Side-chain swaps in a nanobody modelled against a DUF3617 family protein

The target, a DUF3617 family protein from Sphingomonadales: MKFSHITLAGICALSAASGAYAIAQGGDLSLLESVERGMWHLRAVGGGPSGAPVNQICVNDPAKLVQIQHGAAACEHYVVRSSATAVTVSYSCKGQGQGLTTIRKESPRLIHIQSQGIRNNAPFSFSVEGRRMSAC

The starting binder, a nanobody (VHH) of 114 residues: DVQLQESGGGLVQAGGSLRLSCAASGSVLSFNYMGWWRQAPGKEREFVARISKSGSTLLADSVKGRFTISIDSAENTLALQMNRLKPEDTAVYYCFAQWVIDYWGQGTQVTVSS

The two are predicted to dock like this:
């Protein structure tokens, strides 16, 4: 643990450059590593200006994009499917709900997020286009 | 960004009625659900009622039979009809909407005098 984290600072810089060791253990979320941190503008897919809410979120940890409904909560992630352009993650936040999220990356600043699940004993569903606008 | 604005709060005698409204900057039917929470002085914020875009409702036990939640899609508003008000209903009432994240209004004061 301390031994792997001694290399995590140094060898995680090398392993973060190679990116491999933690990702290979927990499934493949490497797609999200290239998603830029910052202020992201979210817009409903298929919504017009009159019909869809628009909001902004500050993204500090791109891996948390799979669990937007549960924010910074500690949730377990299971990679259902991954490719060069998309990842599907099943996540569970014990006692707080769960979800299934697909993220497609068009560029480091342009993604699509589809997510559905349960939060506070109520179903949720959304499909959004995200664009990075600025720093937070 | 999503904006929610409450109105209709005020002072009312016990046994009276008030109707709260919440205007939204986006369509009220775009959210997974909308609702009302309240916070009395010195207490935690507590759930009051919610309604899904399909019209399914849930109310807290403390307000069942007295409060009714509804969506007016023509006016693009969420409403809370509060009847037979009691002093313990005194609180700031917050409009709430759920979509990608949670959205909150600024709150409106409801005061029920004995």
């Amino acid at each position: 643990m301390k031994f792997s984290h001694i290399t995590l600072a140094g060898i995680c810089a090398l392993s973060a450059a190679s990116g491999a060791y933690a990702i290979a253990q927990g499934g493949d979320l490497s797609l999200l590593e290239s998603v830029e941190r910052g202020m992201w503008h979210l817009r409903a897919v298929g919504g017009g200006p009159s019909g869809a809410p628009v909001n902004q979120i500050c993204v500090n940890d791109p891996a948390k994009l799979v669990q937007i409904q549960h924010g910074a909560a500690a949730c377990e992630h299971y990679v259902v499917r991954s490719s060069a352009t998309a990842v599907t993650v099943s996540y569970s936040c014990k006692g707080q709900g769960q979800g299934l999220t697909t993220i497609r990356k068009e560029s480091p600043r342009l993604i699509h997020i589809q997510s559905q699940g349960i939060r506070n004993n109520a179903p949720f569903s959304f499909s959004v286009e995200g664009r990075r606008m600025s720093a937070c | 960004d999503v904006q929610l604005q409450e109105s209709g709060g005020g002072l009312v005698q016990a046994g009276g009625s008030l109707r709260l409204s919440c205007a939204a900057s986006g369509s009220v039917l775009s959210f997974n659900y909308m609702g009302w929470w309240r916070q009395a002085p010195g207490k935690e914020r507590e759930f009051v009622a919610r309604i899904s875009k399909s019209g399914s409702t849930l109310l807290a036990d403390s307000v069942k039979g007295r409060f009714t939640i509804s969506i007016d899609s023509a006016e693009n508003t969420l409403a809370l009809q509060m009847n037979r008000l009691k002093p313990e209903d005194t609180a700031v009432y917050y409009c709430f909407a759920q979509w990608v994240i949670d959205y909150w209004g600024q709150g409106t004061q409801v005061t029920v005098s004995s």

Residues are numbered sequentially along each chain, not by an antibody scheme. Every structure and outcome here was computed, and none was measured.

The target site comprised strand residues including Leu42, Ala44, Asn55, Phe124, Phe126 and Val128, helical Ile68 and Gln69, and loops around Pro53 and Asn120. The starting nanobody met it with all three complementarity-determining regions (CDRs) and its N-terminus. Each round altered the template, meaning the best design so far, and was judged against it.

Round 1. Q98N/I101V, both in CDR3, came out ahead in the prediction and became the template. The binder's Asn98 kept the hydrogen bond that the longer Gln98 had made to target Gln69. Ile101 had grazed target Asn55, Ile68 and Gln69, whereas Val101 brushed only the latter two. In CDR2, Arg50 gained packing against target Ala122. Shorter side chains of unchanged chemistry may have let the loop settle better, but neither swap was tested alone.

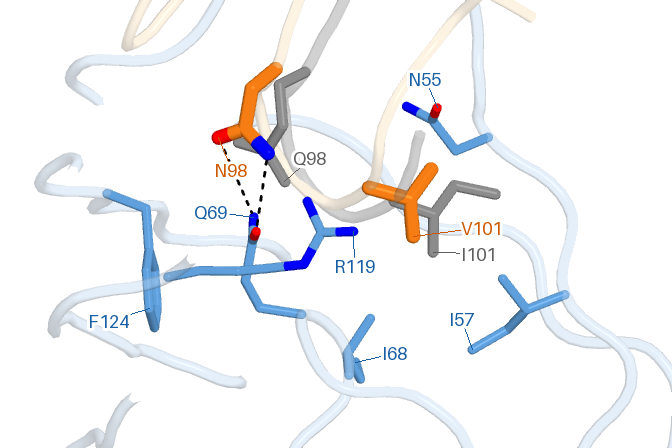
Q98N/I101V near target Asn55, Ile68 and Gln69, with old side chains gray, new ones orange and target residues blue. Throughout, dashed lines are the polar contacts of just the one model drawn; the description keeps to bonds found in a majority of the models.

Round 2. L58K finished about level in the prediction, and the template was retained. Neither leucine nor lysine at this CDR2 position made lasting contact with the target, which was consistent with the lack of change.

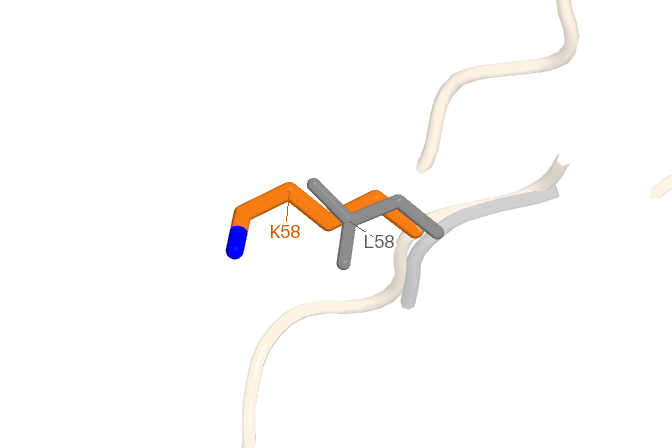
L58K, with no target residue close enough to be drawn.

Round 3. With G26D/N98D, the design came out far behind and could not be placed reliably on the target. Gly26 in CDR1 had made no stable contact, while Asn98 had hydrogen-bonded to target Gln69. Aspartate replaces that neutral amide with a charge and no side-chain donor, which may have spoiled the pairing. Lost glycine flexibility could also have contributed.

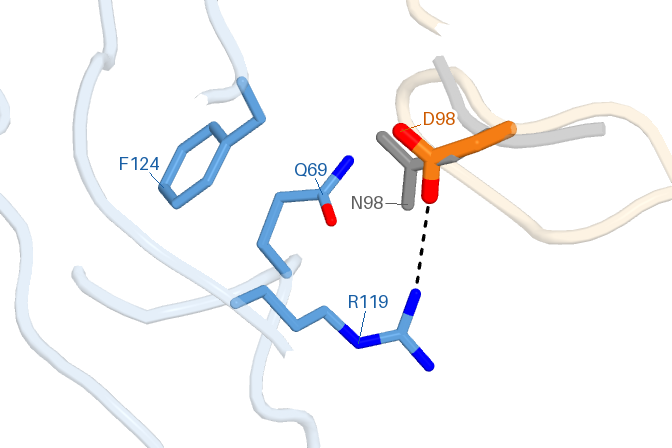
N98D with target Gln69, Arg119 and Phe124.

Round 4. The prediction put D102E/Y103T ahead, and both CDR3 swaps were carried forward. Glu102 preserved the salt bridge from Asp102 to target Arg119 and also packed against that arginine, plausibly through its extra methylene. Tyr103 had packed on and hydrogen-bonded to target Asn55, which Thr103 only skimmed. Elsewhere, binder Asp1 gained packing with Gln56, Ser30 with Pro53, and Val2 formed a backbone hydrogen bond with Val54. The tyrosine's contacts were dispensable in this pairing, although neither swap could be credited separately.

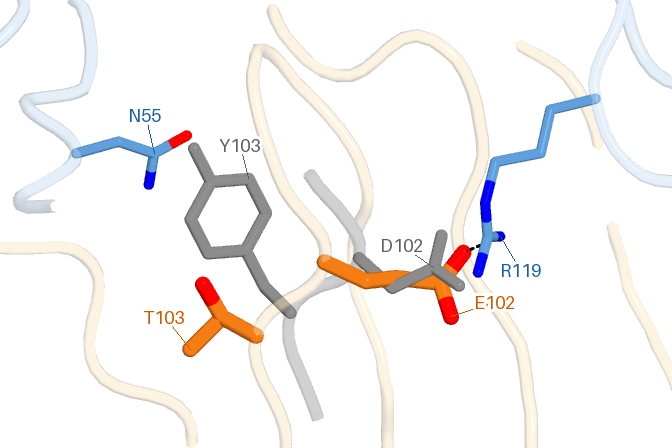
D102E/Y103T beside target Asn55 and Arg119.

Round 5. N32G/V100T fell far behind in the prediction, leaving no dependable pose. In CDR1, Asn32 had rested on target Phe124 and hydrogen-bonded to the Ser125 backbone, and glycine has no side chain for either job. In CDR3, Val100 had packed against target Leu42, Asn55, Ile68 and Phe126. Threonine has a similar shape but would bring a hydroxyl into these largely nonpolar surroundings. Either swap might have been responsible.

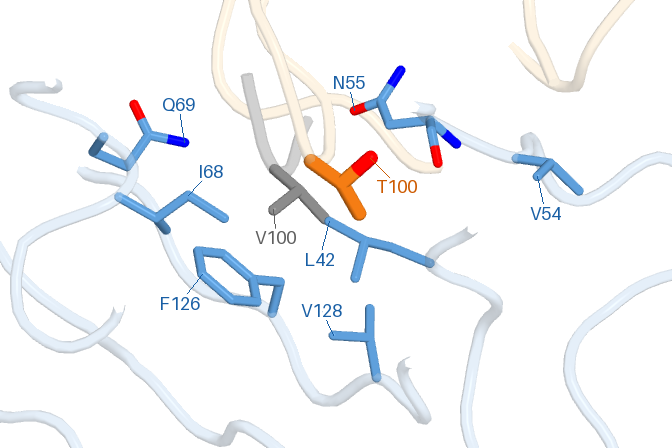
V100T laid onto the template's pose, with target Leu42, Asn55, Ile68 and Phe126.

Round 6. Y33D/T103P also came out far behind, with its placement uncertain. Tyr33 in CDR1 had hydrogen-bonded to target Arg119 and packed against Ala122. Aspartate would complement the arginine's charge but lacks the ring's reach and surface. Thr103 had scarcely met target Asn55, yet proline there could have strained the base of CDR3. The two effects were not separated.

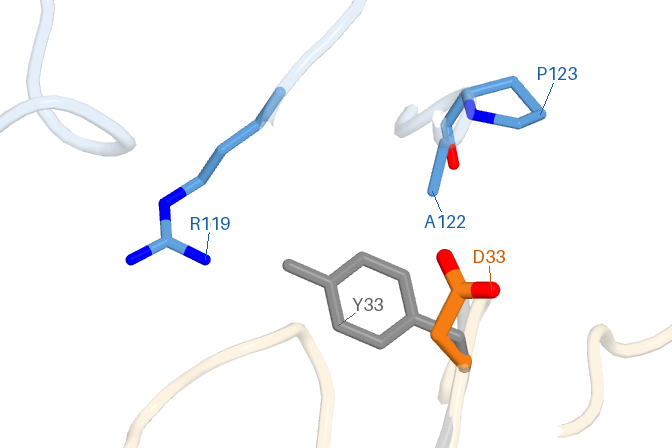
Y33D overlaid on the template's pose, near target Arg119, Ala122 and Pro123.

Round 7. N32D alone put the design far behind in the prediction, without a credible pose. Aspartate matches asparagine in size but lacks its amide NH2. The binder may have needed that donor for the target's Ser125 backbone, or a charge may have been unwelcome against Phe124.

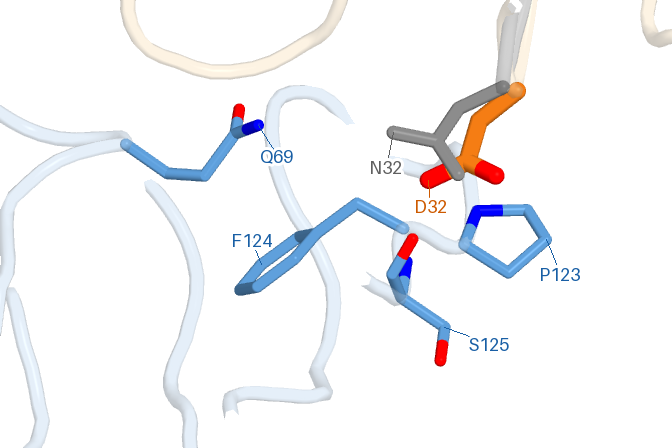
N32D set on the template's pose, beside target Phe124 and Ser125.

Round 8. V100I came out far behind, although a pose was still obtained. Ile100 kept packing with target Leu42, Asn55 and Phe126 and reached Val128. It also retained its backbone hydrogen bond to Gln69, but lost the one to Asn55 and the packing on Ile68. The backbone bonds from binder Val2 to Val54 and from Ser27 to Gly51 disappeared, Ser30 moved from Pro53 to Pro49, and Trp99 picked up Ala52. The added carbon appeared to overfill a snug space and shift the binder.

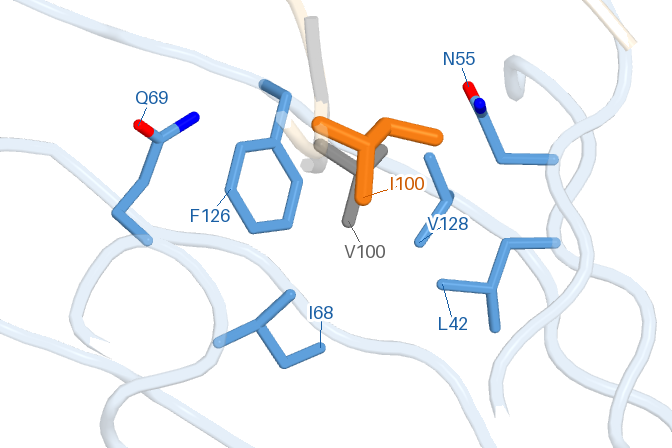
V100I among target Leu42, Asn55, Ile68, Phe126 and Val128.

Round 9. For S30D/R50F the prediction was far behind the template and offered no settled pose. Ser30 in CDR1 had packed against target Pro53, a nonpolar neighbor with little to offer a carboxylate. Arg50 had lain against target Ala122 and hydrogen-bonded to the Asn120 backbone, a bond that phenylalanine's ring cannot make. Both swaps were plausible liabilities.

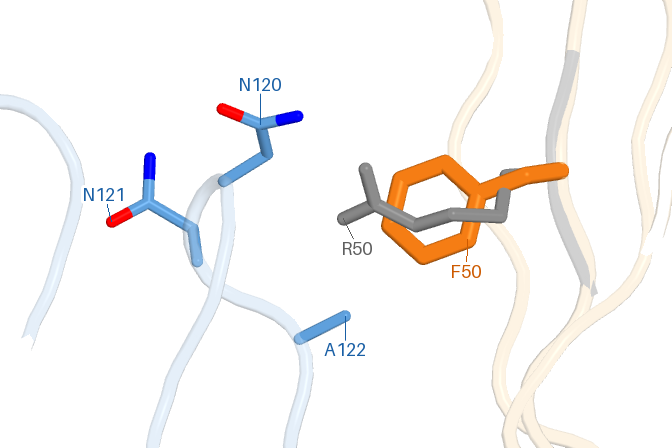
R50F placed on the template's pose, with target Asn120, Asn121 and Ala122.

Round 10. S27N/W99V trailed far behind in the prediction, and no trustworthy pose emerged. Ser27 in CDR1 had bonded to target Gly51 through main-chain atoms, which asparagine could in principle retain. Trp99 in CDR3 had covered a broad target patch including Leu42, Ala44, Pro53, Phe126 and Val128. Valine would leave much of that surface bare, making it the likelier cause, though this round did not isolate it.

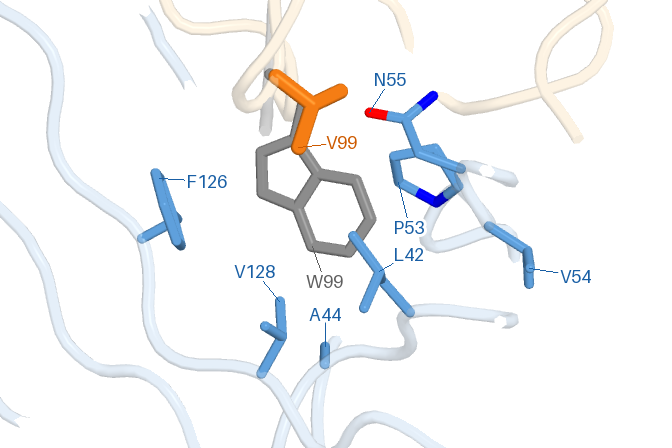
W99V superimposed on the template's pose, with target Leu42, Ala44, Pro53 and Phe126.

Round 11. W99F by itself came out far behind and yielded no reliable pose. An aromatic ring was therefore not sufficient at this binder position. The larger indole was probably needed to span the target surface from Pro53 to Phe126 and Val128.

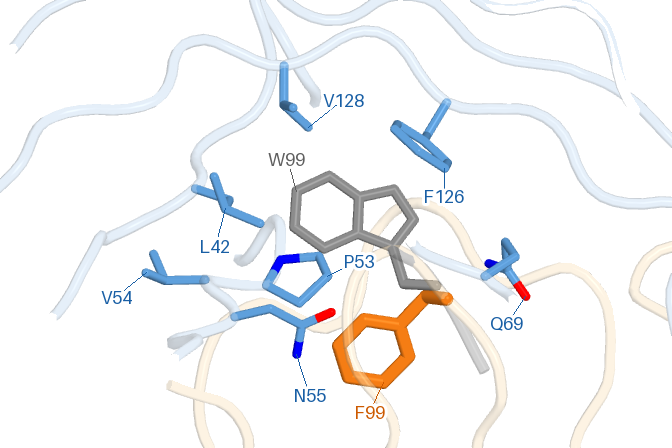
W99F laid onto the template's pose, near target Pro53, Phe126 and Val128.

Round 12. R50H left the design far behind in the prediction, with no well-defined pose. Histidine can donate a hydrogen bond, but it is shorter than arginine and usually uncharged. Like phenylalanine, it may have been unable to lie along target Ala122 and reach the Asn120 backbone.

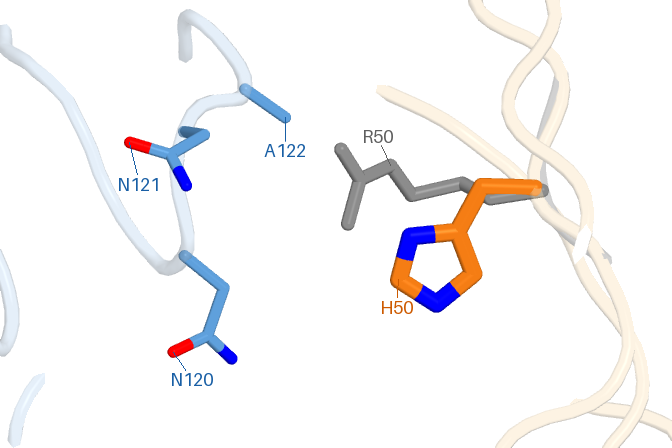
R50H overlaid on the template's pose, beside target Asn120 and Ala122.

Round 13. V100N came out far behind, and the binder's position was unresolved. A polar amide was presumably a poor replacement for valine against target Leu42, Ile68 and Phe126. Together with the threonine and isoleucine variants, this suggested a space selective for both shape and nonpolar character.

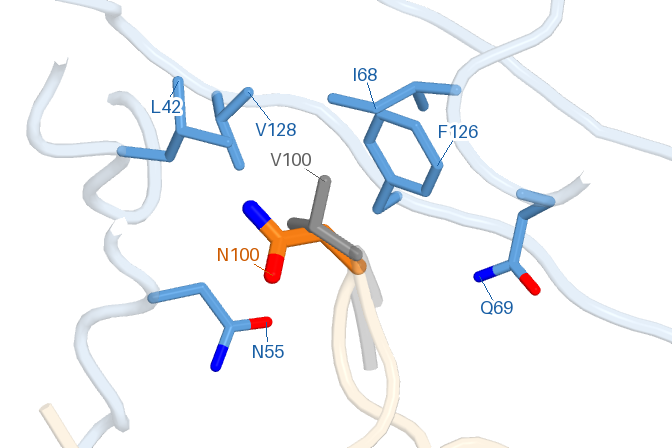
V100N set on the template's pose, among target Leu42, Ile68 and Phe126.

Round 14. The prediction placed N32Q far behind, again without a dependable pose. Glutamine kept the neutral amide but added a methylene. Reaching the target's Ser125 backbone while resting on Phe124 thus seemed to depend on length as well as chemistry.

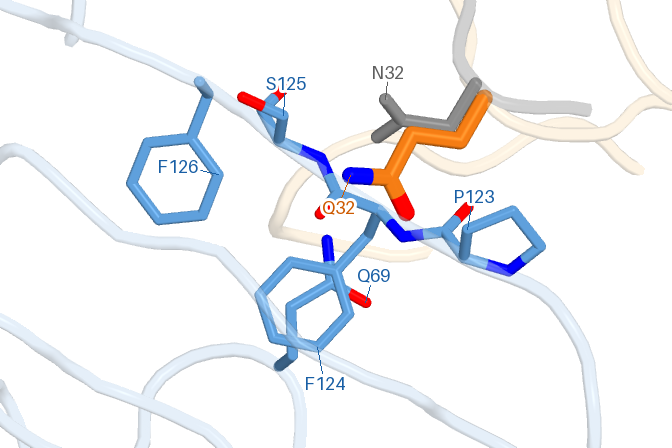
N32Q placed on the template's pose, with target Phe124 and Ser125.

Round 15. N98Y ended far behind in the prediction and gave no convincing pose. The binder's compact amide had hydrogen-bonded to target Gln69. Tyrosine would carry its polar group much farther out, on a ring that may have crowded the site.

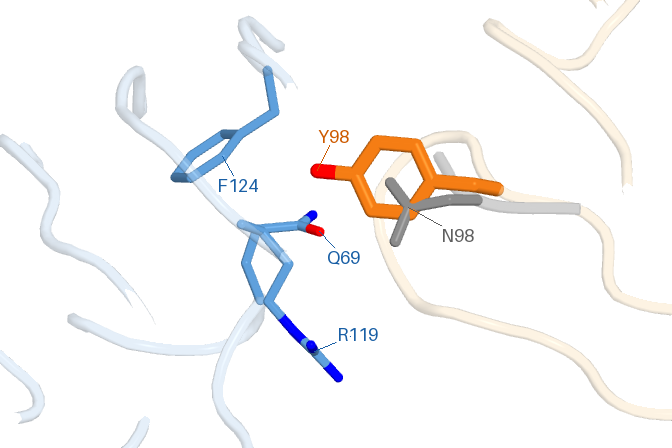
N98Y near target Gln69, Arg119 and Phe124.

Round 16. L58K, now on the template from round 4, came out ahead and was adopted. Position 58 still had no persistent target contact. Binder Asp1 gained a hydrogen bond to Asn55, and Ser30 exchanged Pro53 for Pro49 and Ala52. Val2 lost its backbone bond with Val54, and Trp99 its packing on Arg43. These distant shifts did not explain the gain, and the neutral result in round 2 argued against a general benefit from lysine.

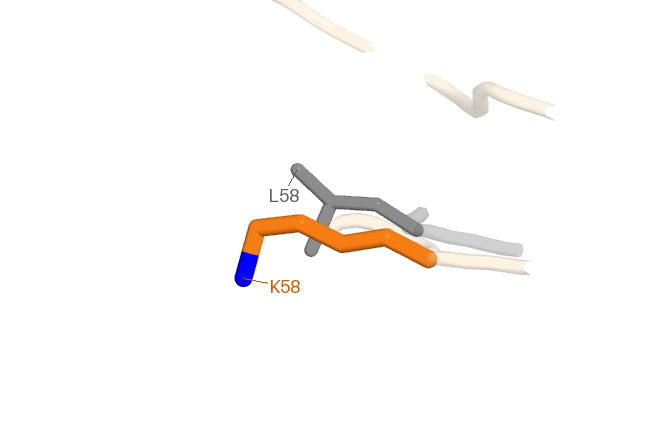
L58K, shown without target residues because none lies close enough.

Round 17. S27Y/N32K came out far behind in the prediction, with no secure pose. Ser27 had packed against target Gly51 and bonded to its backbone, a close approach that tyrosine might obstruct. Lysine is longer than Asn32 and charged, so it probably could not reproduce the fit to target Phe124 and Ser125. Neither swap was isolated.

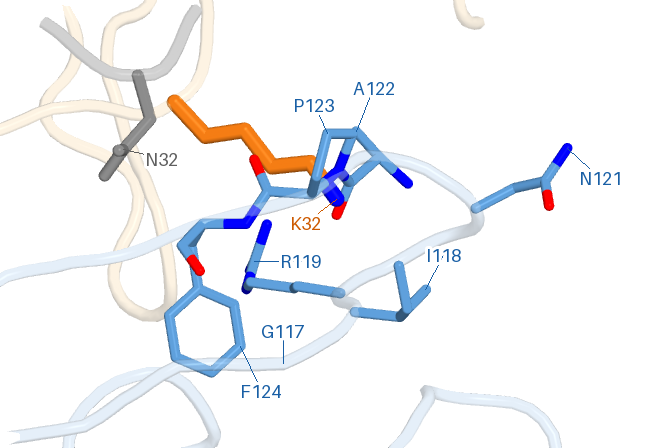
N32K superimposed on the template's pose, near target Arg119, Pro123 and Phe124.

The best design overall was the template from round 16, carrying L58K/Q98N/I101V/D102E/Y103T. It came out far ahead of the start in the prediction, with a confidently modelled interface in which Val101 now packed against target Asn55 and bonded to it through the backbone.

Its sequence: DVQLQESGGGLVQAGGSLRLSCAASGSVLSFNYMGWWRQAPGKEREFVARISKSGSTKLADSVKGRFTISIDSAENTLALQMNRLKPEDTAVYYCFANWVVETWGQGTQVTVSS

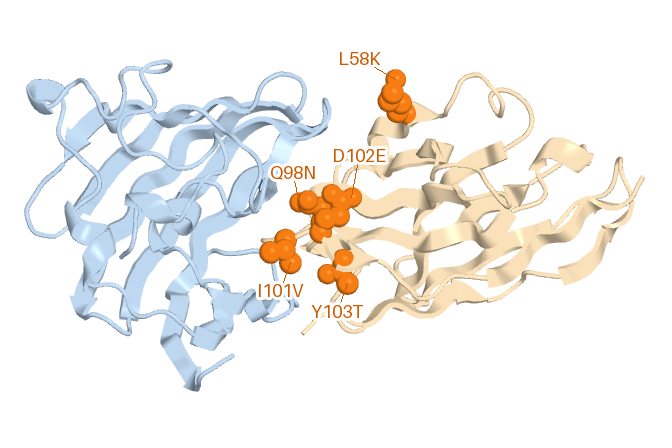
The final complex, with the target pale blue, the binder pale orange and side chains that differ from the start as orange spheres.

Against this target, the predictions favored a nonpolar CDR3 core flanked by closely fitted polar groups. That core was a broad Trp99 over target Ala44, Pro53 and Phe126, and a compact Val100 against Leu42, Ile68 and Phe126, with backbone bonds to Asn55 and Gln69. Around it, they favored a small neutral amide at binder position 98 for Gln69, asparagine at 32 for Phe124 and Ser125, and arginine at 50 along Ala122. An acid at 102 met Arg119, with glutamate in the best design. Support for Glu102, Val101 and Thr103, and for retaining Ser27, Ser30 and Tyr33, came only from paired swaps, while the benefit of Lys58 depended on the template. The changes to avoid were a smaller side chain at 99, a larger or polar one at 100, a ring at 50 or 98, and added charge or length at 32.